The starting design is an 80-residue helical minibinder that lays its fifth helix across several strands and loops of its target, a UDP-galactopyranose mutase C-terminal domain-containing protein from Clostridiaceae. All structures and binding effects here are model predictions, so experiments might show something different.

Target sequence: MYFDYVIVGAGVCGITLAERIVTEMKNNVLLIEKKNYIGGKCFDYYDEKGNLKGKYGLHVFYTDLQHVWNYVNCFAQWDTMEQHSSLYKYIGIPIGGYTKMFKNMLNKKVKILLNTNYKETIKDIKYNKLIYTGELDYYFDYKFKPIDYDSYTSFDRYKNYYELTKYEKDVTFLGGLTEYKHFTMDRSIDCTLKLFYKDIFPVDNNCL

Starting binder: MRRRFMRLVREFLENPDSVFDELLSVFSELSYEEVEELYEEQGYGINFEGFLKDFDLSDDEKKFLLFALFVLMEMRRRRR

Folding the sequences together gives this model.
Amino acid sequence: MYFDYVIVGAGVCGITLAERIVTEMKNNVLLIEKKNYIGGKCFDYYDEKGNLKGKYGLHVFYTDLQHVWNYVNCFAQWDTMEQHSSLYKYIGIPIGGYTKMFKNMLNKKVKILLNTNYKETIKDIKYNKLIYTGELDYYFDYKFKPIDYDSYTSFDRYKNYYELTKYEKDVTFLGGLTEYKHFTMDRSIDCTLKLFYKDIFPVDNNCL
Amino acid sequence: MRRRFMRLVREFLENPDSVFDELLSVFSELSYEEVEELYEEQGYGINFEGFLKDFDLSDDEKKFLLFALFVLMEMRRRRR
């Protein structure tokens, strides 16, 4: 089986990128996730009583970024808090939950493998490009020892792994884990949209 | 405190500018646990289990985001 893009991780970054590639480029995309669910820390579900719950807690979406707000409104209707002396320009929750929104984003021809470790599976898959959104030390088989992703005290070790990324052919690294930064949901979307339109599908060459 | 908080939330939905500063002040005096208890008592069908454990947010930022969620869920409930 052949794919133009294989995306490792079905968090917000991986889902956003898969959506952009399929919608704008009509390319074949495989999304691989080791968990049995999509959406990462934003995963939510309805319990047996019909209540919406988040596996890692429910999340309010907040952003000052207009293009991010516009983007997510393509895939869900939102309950929003009206503008009052708030810390953020846009604050809301998606009607039906985040998992429903993510399924709407992936409603096209994205093939999804859950419960799947990419290192074993990718050996049997032919593809052009790999997008990696996971832990950088895991990607390089812990060559320089593990990175601490809780305290962010391993910055020198992270830099050593980052230098290795420069020699990876046809691999793109995306997201907070690969950049060794805490990303909010809106920043994850923002960095993904920037990557897509600058590096993967630059659109204004003909528009000047 | 609970009754005052809930009255202010409902007034906020009707006339937000009149009560926003008072509501935020009352909310800032509540502990995280008190907000969680109030949220569960409203029967919104949402729990805070693990909600903010994995975010790198200050306690004040967490409280503000929980306040926003509380308001948004009350808005959703009133549309029934």

Along that helix, F64 and L65 rest against the target's Y88, while F67, A68, V71 and L72 gather around the target's M81. Near the helix's end, R76 and R79 form salt bridges with the target's D79. Elsewhere, the binder's F12, P16 and F20 meet the target's H84, and its I46, E49, F51 and F55 follow the target loop from Y56 to H59. Each mutant is built on the best sequence so far, the working design, and compared with it.

The first mutant is A68D, and the predicted verdict is detrimental. The alanine sits against the target's M81, and with aspartate there the binder has no reliable placement. Burying a charge beside methionine is probably too costly, and the mutation is dropped.

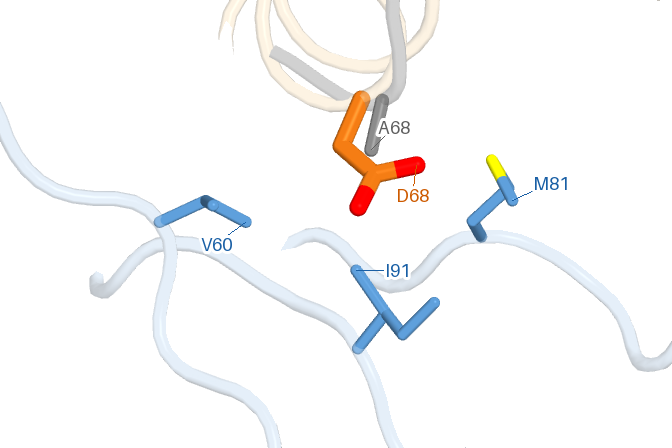
A68D overlaid on the earlier pose, with the old side chain gray, the new one orange, and target V60, M81 and I91 blue. Only one of the repeated predictions is pictured each time, with dashes for its possible hydrogen bonds; a bond that most other predictions lack is treated as absent in the text.

For E49L, F55I and L72E together, the computed consequence for complex formation is a large loss. No convincing complex emerges. L72 normally nestles among the target's D79, T80, M81, G92 and I93, where glutamate would face both nonpolar groups and another acid. That is a plausible cause, though the other mutations may contribute.

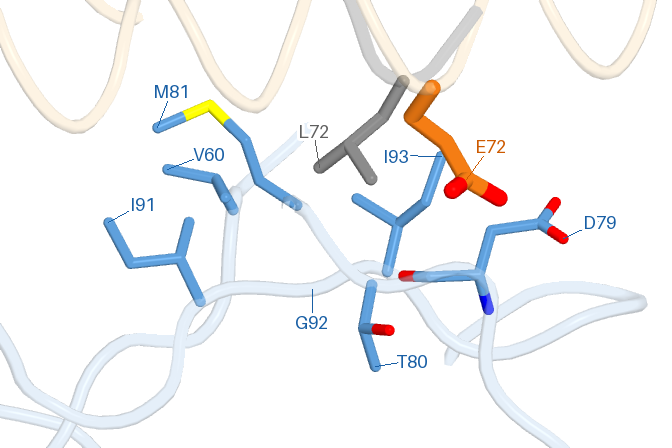
L72E overlaid on the earlier pose, near target D79, M81 and I93.

The sequence containing E49D, L69I and L72G is predicted to bind far more loosely. Its position on the target becomes uncertain. Glycine removes the whole L72 side chain and tends to destabilize helices, making it a likelier culprit than the two conservative swaps, but this mutant cannot separate them.

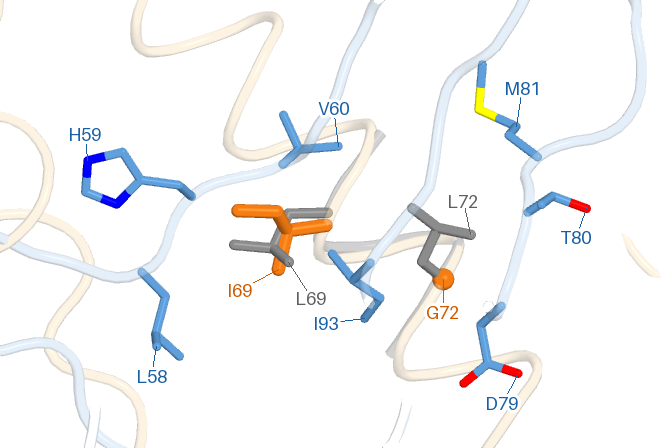
L72G and L69I overlaid on the earlier pose, near target L58, V60, M81 and I93.

What D17H, F55Y and R79E do to modelled binding is reduce it sharply. There is no trustworthy structure to inspect, but R79E puts a negative charge where arginine paired with the target's D79, which suggests repulsion. F55Y also adds a hydroxyl to a ring lying against the target's H59. The starting sequence remains the working design.

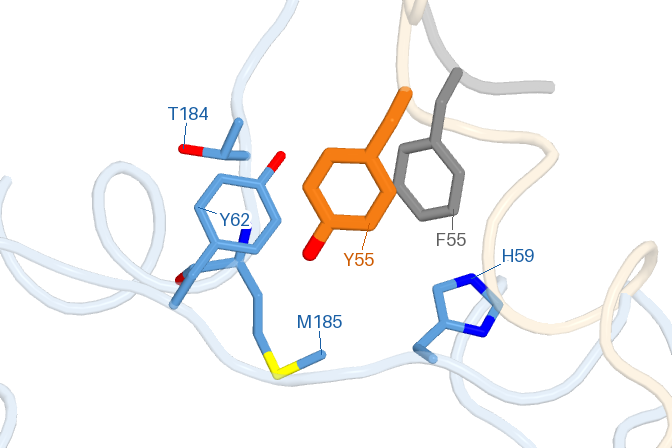
F55Y overlaid on the earlier pose, near target H59, Y62, T184 and M185.

Next is F12Y, and the predicted verdict is strongly beneficial. The phenylalanine leaned on the target's H84, whereas the tyrosine only grazes its M81 and E82, so local contacts do not explain the gain. The binder seems to settle differently: G45 gains a backbone hydrogen bond with target L58, M73 meets that same leucine, and A68 reaches target I91. Some contacts made by the binder's P16, I46 and F51 are lost. F12Y joins the working design.

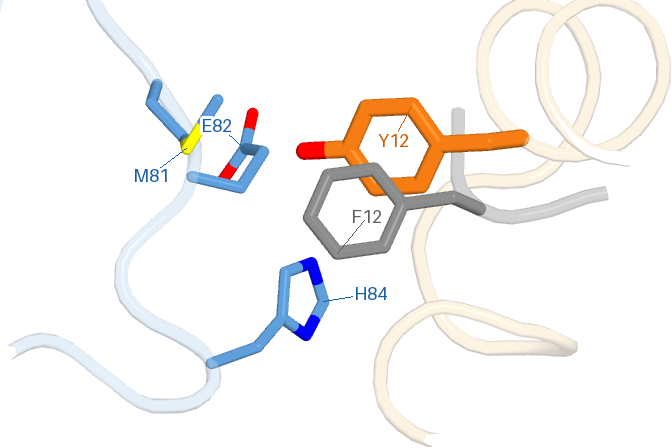
F12Y beside target M81, E82 and H84.

Combining P16L, D17Y and V71Y brings a large predicted loss in complex formation. P16 had rested on the target's E82 and V71 on its M81, and the mutant finds no dependable fit. Bulkier side chains may crowd this patch, or losing proline may loosen the binder's loop.

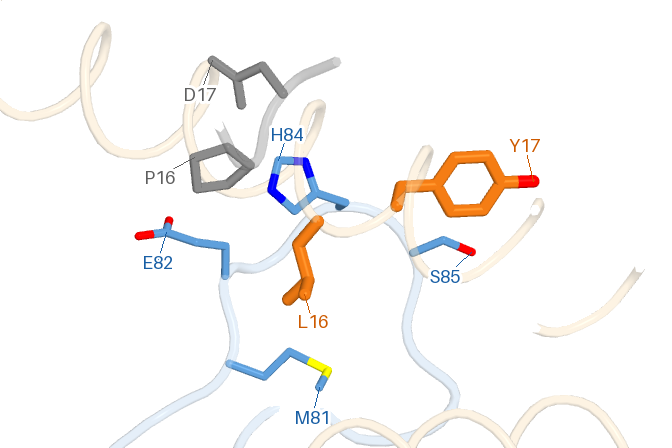
D17Y and P16L overlaid on the earlier pose, near target M81, E82, H84 and S85.

With F20L, N47L and L72V, the binder is expected to hold the target far more loosely. Its docking is unresolved. F20 and L72 both touch the target's M81 in the working design, so shrinking them together may leave that methionine poorly covered.

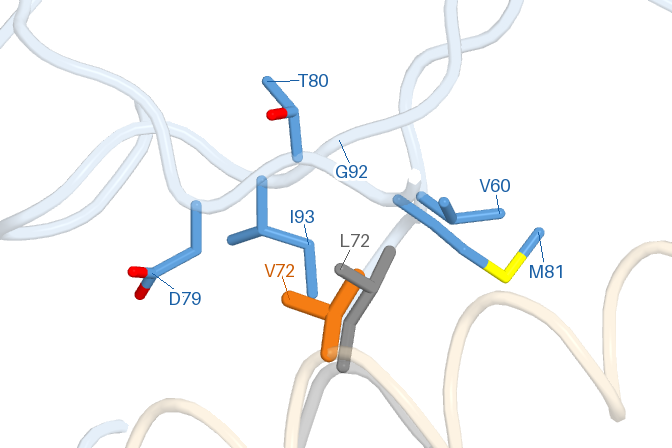
L72V among target D79, T80, M81, G92 and I93.

What G45E, N47D and D56R do to predicted binding is improve it. E45 keeps the backbone bond to the target's L58 and adds a salt bridge with its K53. R56 lies against the target's H182 and hydrogen-bonds to its backbone, where the shorter aspartate hardly reached. D47 stays peripheral. Either new polar link could explain the gain, and all three mutations carry forward.

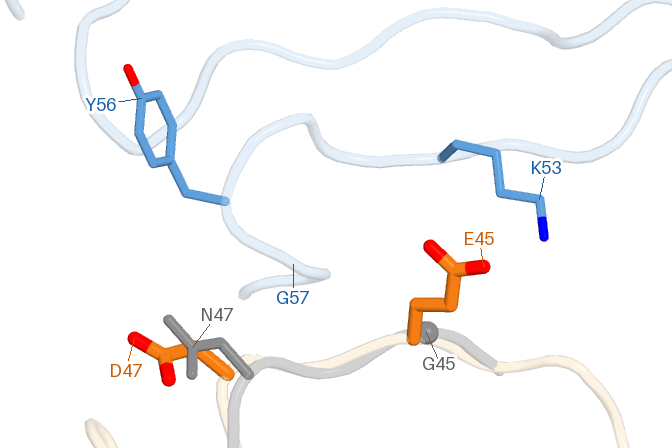
G45E and N47D with target K53, Y56 and G57.

For I46V, the computed verdict is inconsequential. Isoleucine sits against the target's L58, while valine only skims G57 and L58, and the binder's R56 picks up another hydrogen bond to target H182. The extra carbon appears to matter little, and the working design keeps isoleucine.

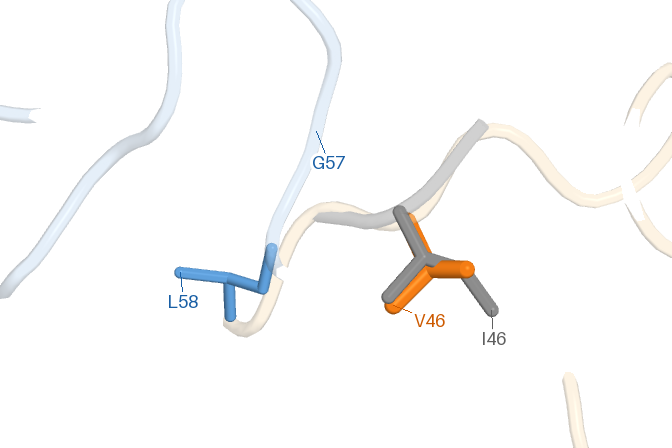
I46V next to target G57 and L58.

The modelled consequence of E45M, L57E and R76V is a large loss of binding. The binder can no longer be placed with confidence. Methionine cannot keep the salt bridge to the target's K53, valine cannot replace R76's hydrogen bond to the target's Y46, and E57 brings charge near the target's Y62 and Y88. Any of these could hurt.

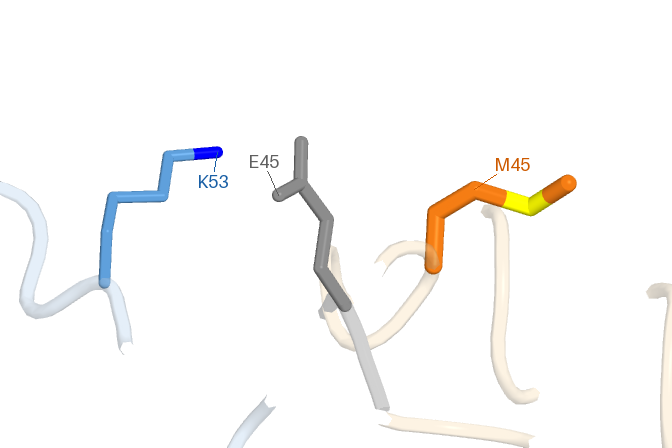
E45M overlaid on the earlier pose, beside target K53.

The sequence containing E45N, I46V and F64Y is predicted to bind more tightly. Y64 preserves the ring's contacts with the target's L87, Y88 and I91 and adds a hydrogen bond to S86. N45 gives up the salt bridge but still touches target K53, keeps the backbone bond to L58 and gains a hydrogen bond to the backbone of G54. Since I46V alone made little difference, the new hydrogen bonds are the likelier explanation. All three mutations enter the working design.

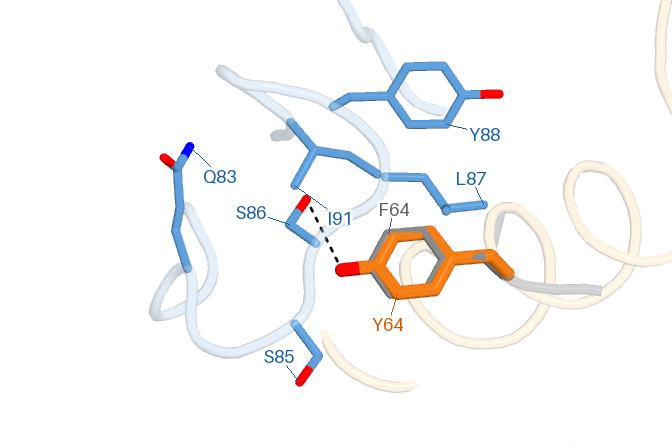
F64Y with target S86, L87, Y88 and I91.

On L69F, the predicted verdict is strongly detrimental. Leucine fits against the target's L58 and V60, and phenylalanine reaches I93 as well. Other contacts shift, however: the binder's F20 leaves target M81, and E61 loses its hydrogen bond to target Y88. The larger ring may lever the rest of the interface out of position.

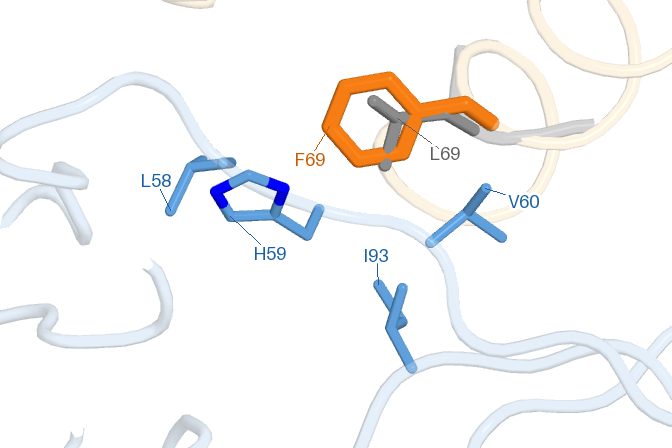
L69F among target L58, H59, V60 and I93.

For D21S, E61V and L69Q, the computed effect on complex formation is a large loss. Q69 adds a hydrogen bond to the backbone of target V60, but V61 cannot make glutamate's bond to target Y88, and Y64 loses packing against target S86 and Y88. Weakening that patch, along with placing an amide among nonpolar groups, probably outweighs the new bond.

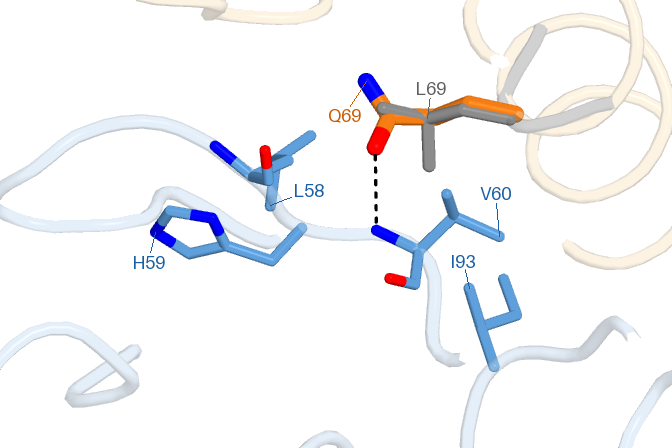
L69Q among target L58, H59, V60 and I93.

The binder carrying K53S is predicted to bind about as tightly as before. Neither lysine nor serine at this binder position makes lasting contact with the target, which likely explains the indifference. The mutation is not kept.

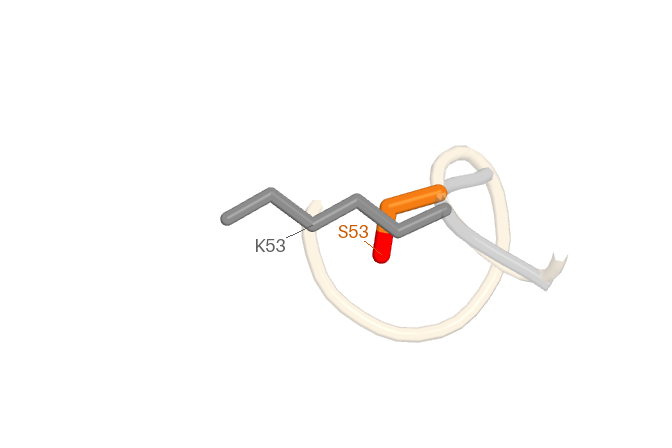
The binder's K53S, with no target residue close enough to draw.

What the reversal V46I does to modelled binding is essentially nothing. Both side chains only brush the target's G57 and L58, in keeping with the earlier swap at this position. Valine stays.

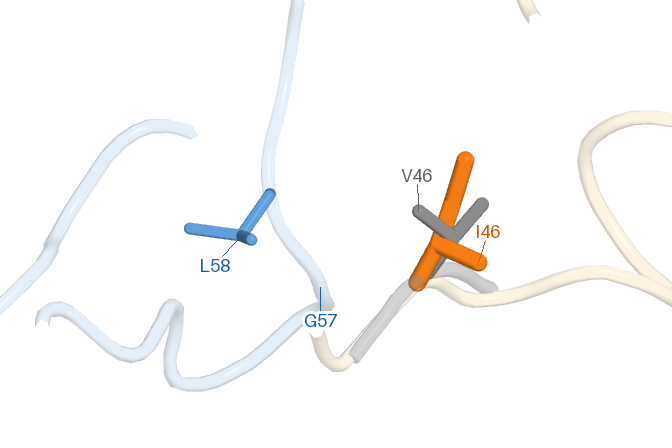
V46I next to target G57 and L58.

For L69F, L72I and M75R, the predicted verdict is detrimental. R75 trades methionine's contact with target D79 for a salt bridge to E82 and a hydrogen bond to the backbone of T80. The binder's F69, I72 and Y12 also gain contacts, but its G43, Y64 and L65 lose links to target K53, Y88 and V60, respectively. The setback is smaller than with L69F alone, so the accompanying mutations may partly compensate.

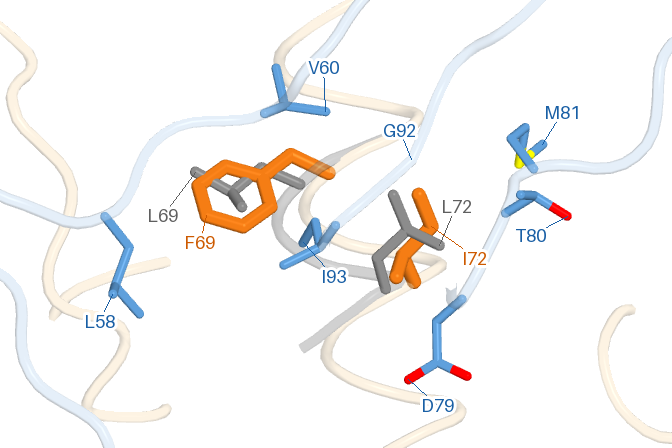
L72I and L69F with target L58, V60, M81 and I93.

M75K makes no appreciable difference to predicted complex formation. Lysine lies against the target's D79 just as methionine does, with no salt bridge appearing despite the opposite charges. The working design keeps methionine.

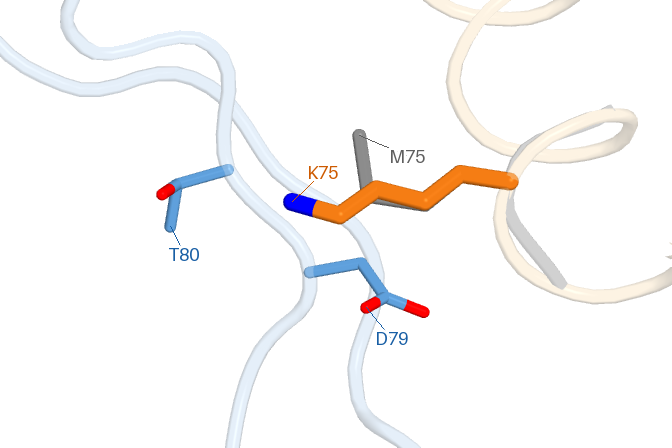
M75K beside target D79 and T80.

The sequence containing F27I, L72I and R80Q is expected to bind far more loosely. I72 loses touch with the target's M81, as does F20, and Q80 drops arginine's hydrogen bond to target N51. The bond from E61 to target Y88 also goes. Position 27 has no regular target contact, though changing it could disturb the binder's own fold, so the loss cannot be pinned on one mutation.

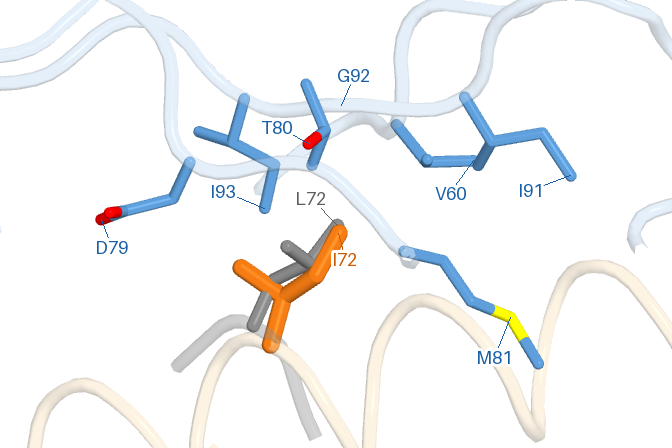
L72I among target D79, T80, M81, G92 and I93.

The best design overall is the one reached with E45N, I46V and F64Y. It differs from the start by F12Y, G45N, I46V, N47D, D56R and F64Y, and is predicted to bind far better, with a confidently modelled interface.

Final binder: MRRRFMRLVREYLENPDSVFDELLSVFSELSYEEVEELYEEQGYNVDFEGFLKDFRLSDDEKKYLLFALFVLMEMRRRRR

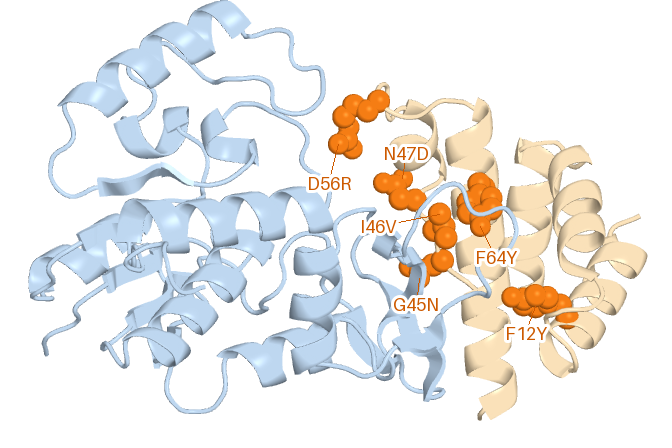
The whole final complex, with the target pale blue, the binder pale orange, and side chains that differ from the start as orange spheres.

Against this target, the predictions favor a helix with a closely fitted nonpolar face. On the binder, that means a small alanine at 68 against target I91, leucine at 69 against target L58 and V60, and leucine at 72 between target M81 and I93. The binder's F20, F67 and V71 complete the cover over that methionine. Every mutant that replaces L72 fares worse, although each also carries other mutations.

Around this core, the predictions favor polar groups that can reach a partner: asparagine or glutamate at binder position 45 near target K53, arginine at 56 for target H182, glutamate at 61 for target Y88, tyrosine at 64 for target S86, and arginine at 79 for target D79. These preferences come from combined mutations. Tyrosine at 12 is the only gain isolated on its own, and it appears to act indirectly. Binder positions 46, 53 and 75 tolerate the swaps tried singly.

The changes to avoid, as modelled, are charge in the nonpolar face, a bulky ring at 69, a smaller side chain at 72, and acids facing the target's D79. An added contact seems to help only when the rest of the interface can accommodate it.